# Shaping a nanobody against a HicB-like antitoxin

The starting design is a 120-residue nanobody that sits against loops and adjoining helices of its target, a HicB-like antitoxin domain-containing protein from Bacillota. All structures and effects on binding described here come from computation rather than experiment.

Starting nanobody: EVQLVESGGGLVQPGGSLRLSCTTSTSSFRDSYIGWYRQAPGKQRELVASINTVDYTRYADSMKGRFTISRDNARNTVFLEMNNLTTEDTAVYYCNALLARRGGGAVSYWGQGTQVTVSS

Target: MKETYIYPAIFDYASDGISVSFPDLPGCFTCGDNEEEAVRNAKEAMALHISGMEDDGDVIPEPTPISKIKVEDNQIVVPIEVWMPYYRSGIKTVYVKKTLTIPSWLNSVAERSKINFSQVLQEALKEKLGIREYKQ

Predicted starting complex, target first:
């Protein structure tokens, strides 16, 4: 599977927010109240859309160069880049088991504090790897 | 089910011209991504030309300047104008439409193909 996709998105600014569409990805739409939200939602929508086409074996269009997309006065073109492994992991989570060892004193303290070892490990790994998850 | 029907193929002499048509049964034609592909005997299917949802057209390098893709939304039809044909253009030509799927996502459909033969 291809790991990275970059597609142009049209951001259409209206009184009720920003509408997002993808000239090369029919049916891929989203929106946001501001640019940060619109970009975040565009990445998620694009990832889900492309993942569906990959799963179905559909033709995935080549992206159109940003310089070739004509826009109206209230529109801009934004390149949206998606690293698919991140979104596949975050959208369709598959858990694996890892067997690890830690000092017994630390285990005892953590168990008494009712620490969720799996959650702590995941958060620490995401921080170490520079992976950020967007909140709604 | 969406159906695509190609037509306009046939036998033509080198240097000749043909106009291929691809007609679709769907009313969602305006919001589609359409591609013309071809497959010569013993070769892989290759993109010839495409037109995206905002009418940007793309051509394979070997077809640029000789082929023109266009669409007529009123007739739900995409055309491929082929000029200055050579024997290397002999192939079955297929239409592919990528459409928005109800419920989200996209789905692609293929036509049955139309034969183009270029020979003296």
């Amino acid at each position: 599977m291809k790991e990275t996709y970059i597609y142009p998105a049209i951001f259409d600014y209206a009184s009720d927010g920003i509408s997002v569409s993808f000239p090369d990805l029919p049916g891929c739409f989203t929106c946001g109240d501001n640019e940060e939200e619109a970009v975040r939602n565009a990445k998620e929508a694009m990832a889900l859309h492309i993942s569906g086409m990959e799963d179905d074996g559909d033709v995935i269009p080549e992206p159109t160069p940003i310089s070739k997309i004509k826009v109206e006065d209230n529109q801009i073109v934004v390149p949206i880049e998606v690293w698919m492994p991140y979104y596949r992991s975050g959208i369709k989570t598959v858990y694996v088991k890892k067997t690890l060892t830690i000092p017994s004193w630390l285990n005892s303290v953590a168990e008494r504090s009712k620490i969720n070892f799996s959650q702590v490990l995941q958060e620490a790994l995401k921080e170490k790897l520079g992976i950020r998850e967007y909140k709604q | 089910e969406v159906q695509l029907v190609e037509s306009g193929g046939g036998l033509v002499q080198p240097g000749g011209s043909l106009r291929l048509s691809c007609t679709t049964s769907t009313s969602s034609f305006r919001d589609s991504y359409i591609g013309w592909y071809r497959q010569a005997p013993g070769k892989q299917r290759e993109l010839v030309a495409s037109i995206n949802t905002v009418d940007y057209t793309r051509y394979a390098d070997s077809m640029k300047g000789r082929f023109t893709i266009s669409r007529d939304n009123a007739r739900n039809t995409v055309f491929l104008e082929m000029n200055n044909l050579t024997t290397e253009d002999t192939a079955v030509y297929y239409c592919n439409a990528l459409l928005a799927r109800r419920g989200g996502g996209a789905v692609s459909y293929w036509g049955q193909g139309t034969q183009v033969t270029v020979s003296s």

Numbering runs sequentially along each chain, without an antibody scheme. The binder's CDR1 lays Tyr33 against target Pro26 and Pro61. In CDR2, Asn52, Thr53 and Val54 gather around target Pro23, while Tyr56 and Arg58 follow the target from Glu62 to Lys68. CDR3 reaches target Pro26, Met53, Asp56, Asp58 and Pro61, and framework Trp110 rests on target Val59.

Each candidate is made from, and compared with, the best design so far, called the template.

## p.Tyr33Arg

What happens when arginine replaces this CDR1 tyrosine?

The predicted effect of p.Tyr33Arg is negative. Both side chains lie against target Pro26 and Pro61, so the contacts alone do not explain it. A charged group may suit these nonpolar rings less well.

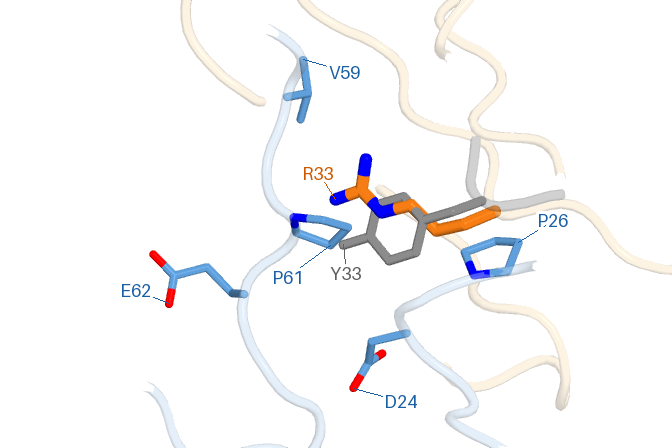
Position 33 with p.Tyr33Arg, the old side chain gray and the new one orange, near target Pro26 and Pro61 in blue. Only one of the repeated predictions is pictured each time, with dashes for its possible hydrogen bonds; the text follows the consensus of the predictions, so the two can differ.

## p.Tyr56His

How does a smaller ring fare in CDR2?

For p.Tyr56His, the predicted effect is strongly negative. Tyr56 rests against target Thr64, Pro65 and Lys68, whereas this candidate cannot be placed reliably on the target. Histidine may cover that patch less fully, though its contacts here are unknown.

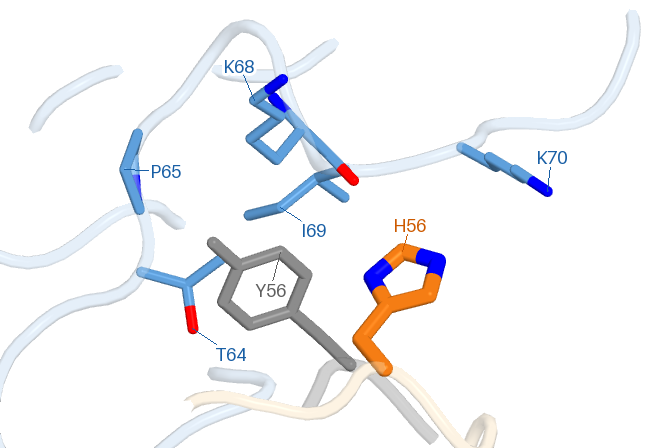
The p.Tyr56His candidate laid onto the template's pose, beside target Thr64, Pro65 and Lys68.

## p.Tyr33Ile and p.Ala106Leu

What comes of branched, nonpolar residues in both CDR1 and CDR3?

Together, p.Tyr33Ile and p.Ala106Leu have a negative predicted effect. Ile33 keeps target Pro26 and Pro61 and adds Asp24; Leu106 keeps target Met53 and reaches the same prolines. Binder Arg58 also gains a salt bridge to target Glu62. However, binder Thr53 and Leu98 lose their packing against target Pro23 and Pro26, respectively. Those losses may outweigh the gains, but neither mutation can be singled out.

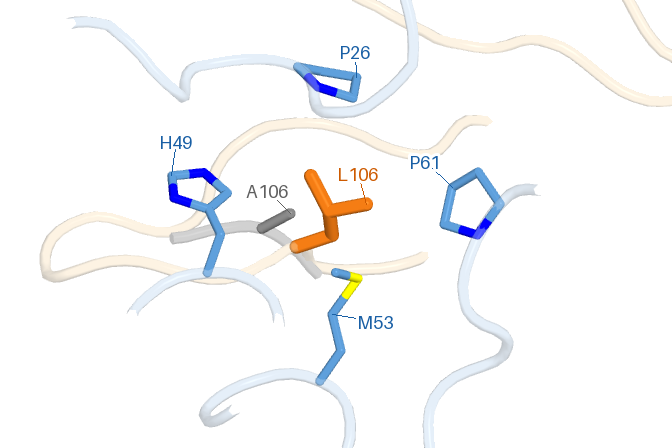
A view of p.Ala106Leu with target Pro26, His49, Met53 and Pro61.

## p.Ala106Tyr

What does an aromatic side chain do at position 106?

Here p.Ala106Tyr gives a positive predicted effect, and the candidate becomes the template. Alanine meets only target Met53, while tyrosine lies against His49, Met53 and Asp58 and hydrogen-bonds to that aspartate. Binder Gly105 gains a backbone hydrogen bond with target Gly27, although binder Arg101 loses its salt bridge to target Asp56. A broad ring with a polar tip plausibly suits this partly nonpolar, partly acidic patch.

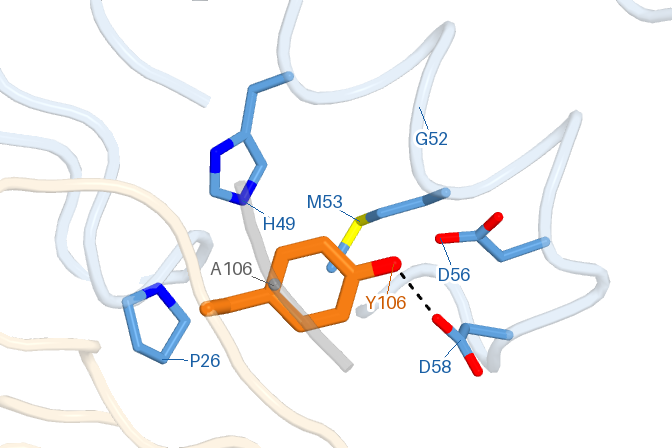
The mutation p.Ala106Tyr among target His49, Met53, Asp56 and Asp58.

## p.Ile34Val and p.Leu98Gln

How does a shorter CDR1 residue combine with an amide in CDR3?

The predicted effect of p.Ile34Val with p.Leu98Gln is positive, and both join the template. Position 34 has no lasting target contact before or after. Gln98 preserves leucine's contacts with target Pro26 and Pro61 and adds a hydrogen bond to the backbone of target Val59. That bond is a plausible cause, but the mutations are not tested separately.

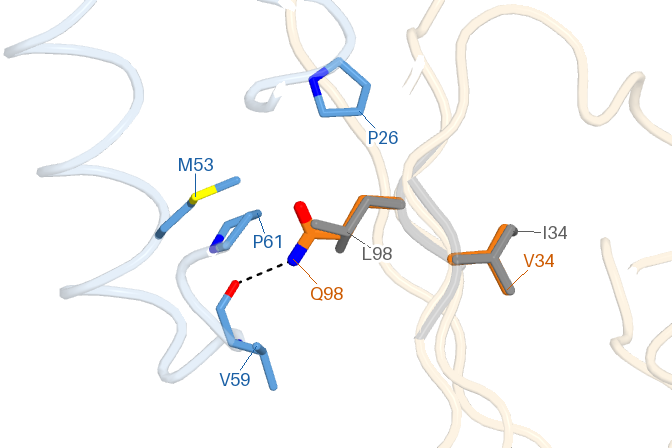
The pair p.Leu98Gln and p.Ile34Val, with target Pro26, Val59 and Pro61.

## p.Tyr33Leu

What follows if position 33 trades its ring for leucine?

With p.Tyr33Leu, the predicted effect is about neutral, and the template keeps tyrosine. Leucine retains target Pro26 and Pro61 and adds Asp24, while the bond between binder Gly105 and target Gly27 disappears. The prolines seem able to accept a nonpolar partner that is not aromatic.

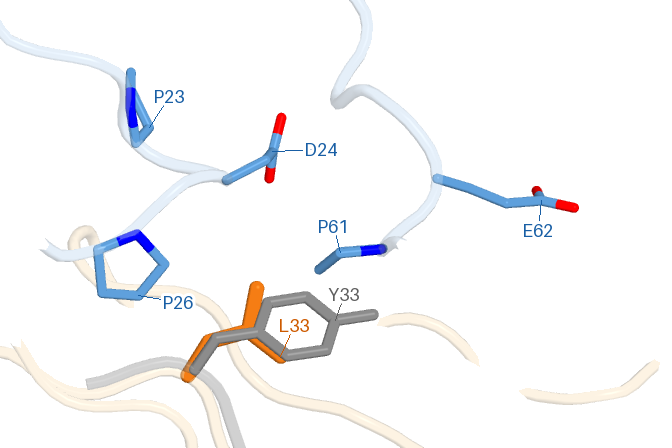
A close-up of p.Tyr33Leu near target Asp24, Pro26 and Pro61.

## p.Asn52Arg

What does a positive charge do near target Asp24?

A strongly negative predicted effect follows p.Asn52Arg. Asn52 sits against target Pro23 and hydrogen-bonds to Asp24 and Thr64; with arginine, no dependable binding arrangement emerges. The site probably needs a short polar side chain to span those partners, whatever the appeal of opposite charges.

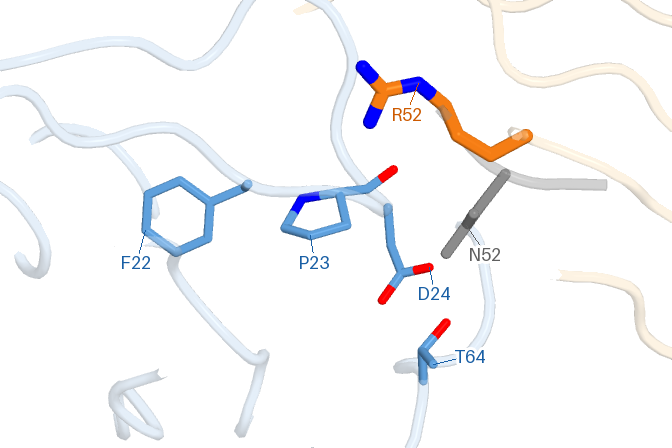
The p.Asn52Arg candidate superimposed on the template's pose, with target Pro23, Asp24 and Thr64.

## p.Tyr33Asn and p.Gly104Leu

How do a small amide at 33 and a leucine at 104 fare together?

Combining p.Tyr33Asn and p.Gly104Leu yields a negative predicted effect. Asn33 keeps target Pro26, meets Asp24 and bonds to its backbone, but both it and binder Gln98 lose target Pro61. Leu104 reaches target Phe29, where glycine only grazes Gly27. Uncovering Pro61 may be the cost, though each mutation's share is unknown.

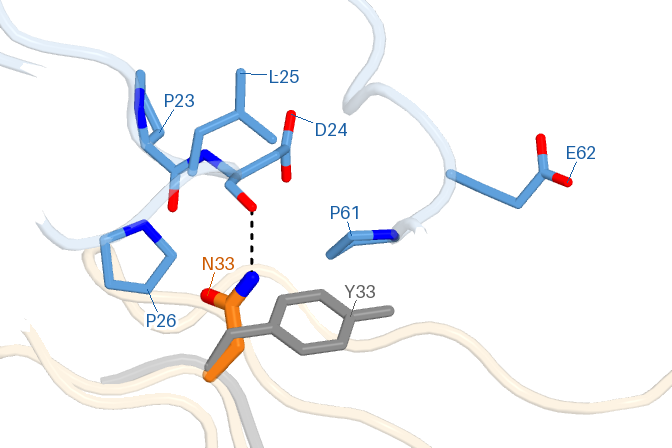
The mutation p.Tyr33Asn with target Asp24, Pro26 and Pro61.

## p.Asn52Leu and p.Tyr56Phe

What happens when CDR2 sheds polar groups but keeps similar shapes?

The predicted effect is sharply negative for p.Asn52Leu with p.Tyr56Phe. The candidate's placement is too uncertain to assign contacts. Leucine cannot reproduce asparagine's side-chain hydrogen bonding at target Asp24 and Thr64, a likely liability. Removing the hydroxyl from the ring beside target Pro65 and Lys68 may also contribute.

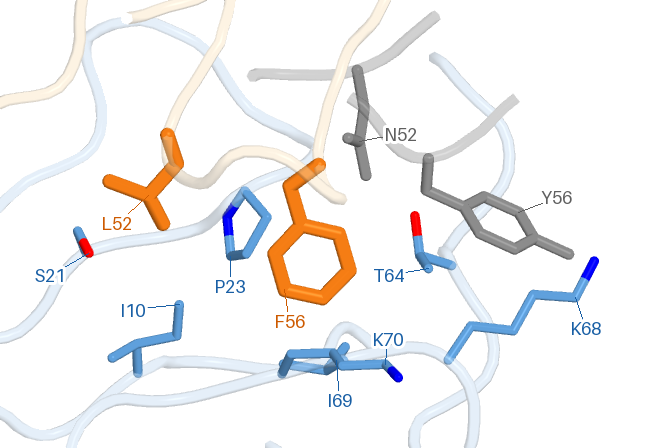
Both p.Tyr56Phe and p.Asn52Leu, shown with target Pro23, Thr64 and Lys68.

## p.Tyr106Trp

Does a larger ring at 106 change anything?

The predicted effect of p.Tyr106Trp is roughly neutral, so tyrosine stays. Tryptophan keeps target His49, Met53 and the hydrogen bond to Asp58, while its packing shifts from Asp58 to Gly52. Either ring apparently supplies a suitable broad face and hydrogen-bond donor.

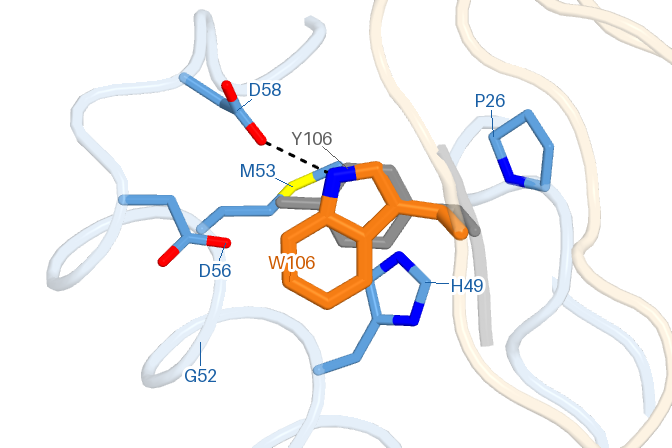
A view of p.Tyr106Trp beside target His49, Gly52, Met53 and Asp58.

## p.Arg58Leu

What results from removing the charge at binder position 58?

Little changes with p.Arg58Leu: its predicted effect is near neutral, and it is not kept. Arginine lies along target Glu62 and bonds to the backbone of Pro63, whereas leucine only brushes them. Binder Gly105 also loses its bond to target Gly27. These interactions appear to contribute little on balance.

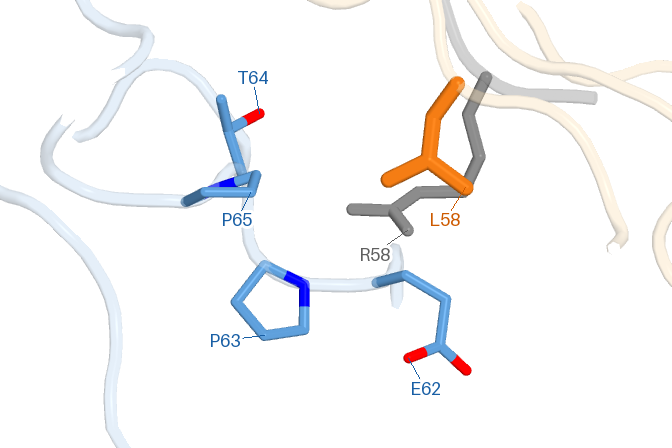
The mutation p.Arg58Leu alongside target Glu62, Pro63, Thr64 and Pro65.

## p.Leu99Val and p.Ser108Thr

How does CDR3 respond to a pair of beta-branched residues?

Jointly, p.Leu99Val and p.Ser108Thr have an essentially neutral predicted effect, leaving the template unchanged. Position 99 skims target Pro26 either way. Thr108 turns serine's faint contact with target Asp58 into a hydrogen bond, but binder Trp110 loses target Val59. Gain and loss may cancel.

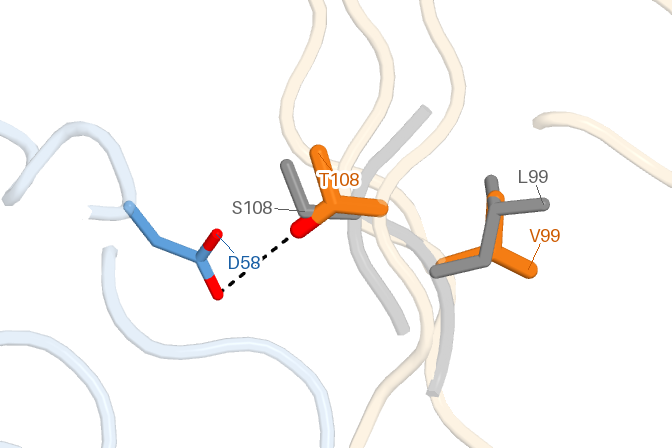
The pair p.Ser108Thr and p.Leu99Val, with target Asp58.

## p.Val54Ala and p.Tyr56His

What happens when two CDR2 side chains shrink together?

For p.Val54Ala plus p.Tyr56His, the predicted effect is negative by a wide margin. In the template, Val54 covers target Pro23 and Tyr56 covers target Thr64, Pro65 and Lys68. The candidate yields no trustworthy complex, perhaps because both patches lose support at once.

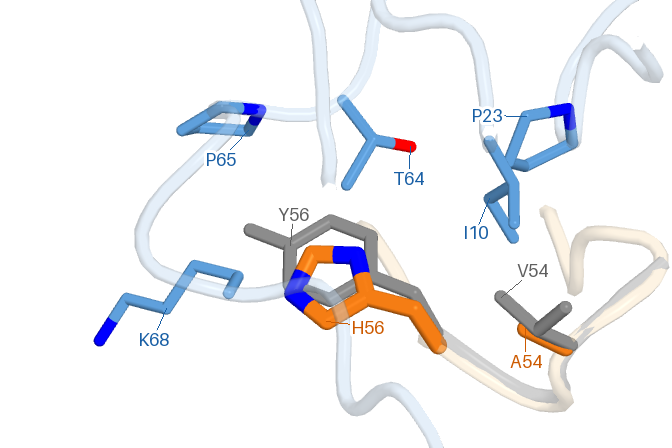
The p.Tyr56His and p.Val54Ala candidate overlaid on the template's pose, near target Pro23, Thr64, Pro65 and Lys68.

## p.Asp31Asn

Does neutralizing an acid in CDR1 matter?

No appreciable predicted effect accompanies p.Asp31Asn, and aspartate remains. Both residues make only glancing contact with target Pro26, which suggests that this charge matters little to the interface.

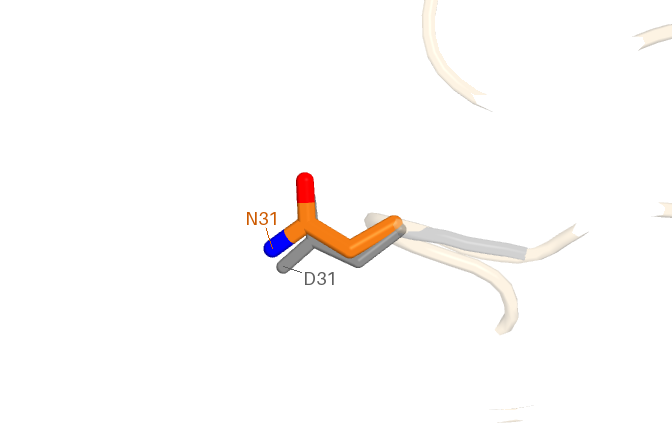
A close-up of p.Asp31Asn, with no target residue near enough to draw.

## p.Tyr56His on the current template

How does histidine alone fare at 56 in this background?

This time p.Tyr56His has a negative predicted effect, milder than in the starting design. Histidine stays against target Thr64 and Lys68 but loses tyrosine's contact with Pro65. Incomplete coverage of this patch would fit every candidate carrying His56.

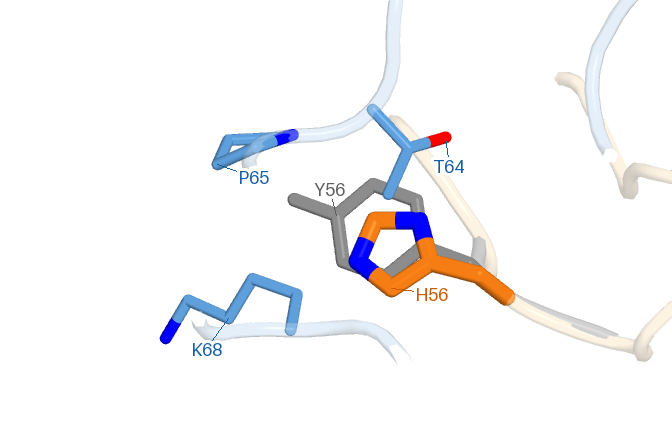
The mutation p.Tyr56His next to target Thr64, Pro65 and Lys68.

## p.Ser32Asn

What does an amide do in place of this CDR1 serine?

The predicted effect comes out about neutral for p.Ser32Asn, which is not carried forward. Like serine, asparagine scarcely reaches target Pro26, so its added size seems to find no use.

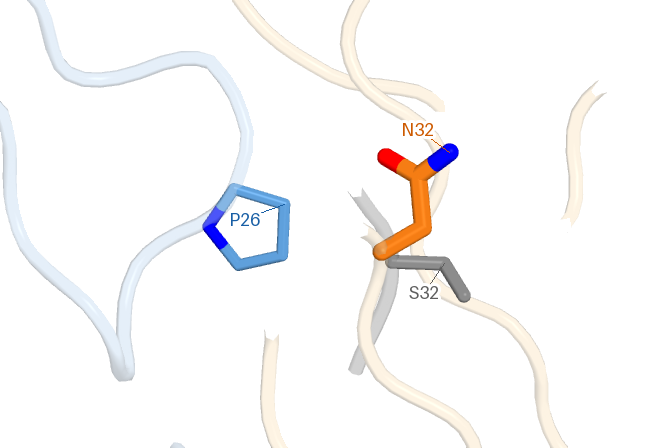
A view of p.Ser32Asn with target Pro26.

## p.Asn52Gln and p.Tyr56Phe

How does a longer amide at 52 combine with phenylalanine at 56?

Pairing p.Asn52Gln with p.Tyr56Phe has a strongly negative predicted effect. The candidate finds no convincing position on the target. Glutamine retains an amide but may be too long to reproduce asparagine's bonds to target Asp24 and Thor64. Since Phe56 never appears alone, a cost from the missing hydroxyl remains possible.

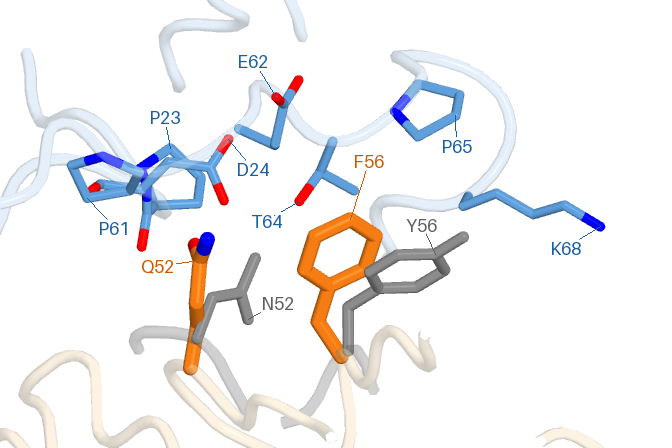
The p.Asn52Gln and p.Tyr56Phe candidate set onto the template's pose, with target Pro23, Asp24, Thr64, Pro65 and Lys68.

## The resulting design

The best design overall carries p.Ile34Val, p.Leu98Gln and p.Ala106Tyr. Relative to the start, their combined predicted effect is strongly positive, and the interface is modelled with confidence.

Final nanobody: EVQLVESGGGLVQPGGSLRLSCTTSTSSFRDSYVGWYRQAPGKQRELVASINTVDYTRYADSMKGRFTISRDNARNTVFLEMNNLTTEDTAVYYCNAQLARRGGGYVSYWGQGTQVTVSS

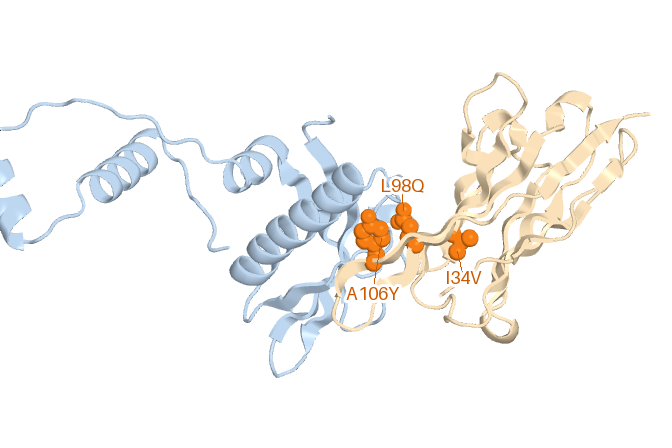
The whole final complex, with the target pale blue, the binder pale orange and the side chains that differ from the start as orange spheres.

## What this target wants from a binder

The predictions favor preserving the core of CDR2. Binder position 52 suits a short amide bridging target Asp24 and Thr64, and position 56 suits a tyrosine spanning target Thr64, Pro65 and Lys68. Between them, binder Thr53 and Val54 hold target Pro23.

Over target Pro26 and Pro61, the predictions favor tyrosine or leucine at binder position 33. Gln98, introduced alongside Val34, covers the same prolines while bonding to the target backbone. At binder position 106, tyrosine or tryptophan provides a ring for target His49 and Met53 and a donor for Asp58. In the final model, framework Tyr37 and Trp110 also meet target Val59.

The substitutions tried at binder positions 31, 32, 58, 99 and 108 make little predicted difference. The predictions argue against arginine at 33 or 52, histidine at 56, and replacing Asn52 and Tyr56 together. They also suggest avoiding new contacts that come at the expense of existing packing against the target's prolines.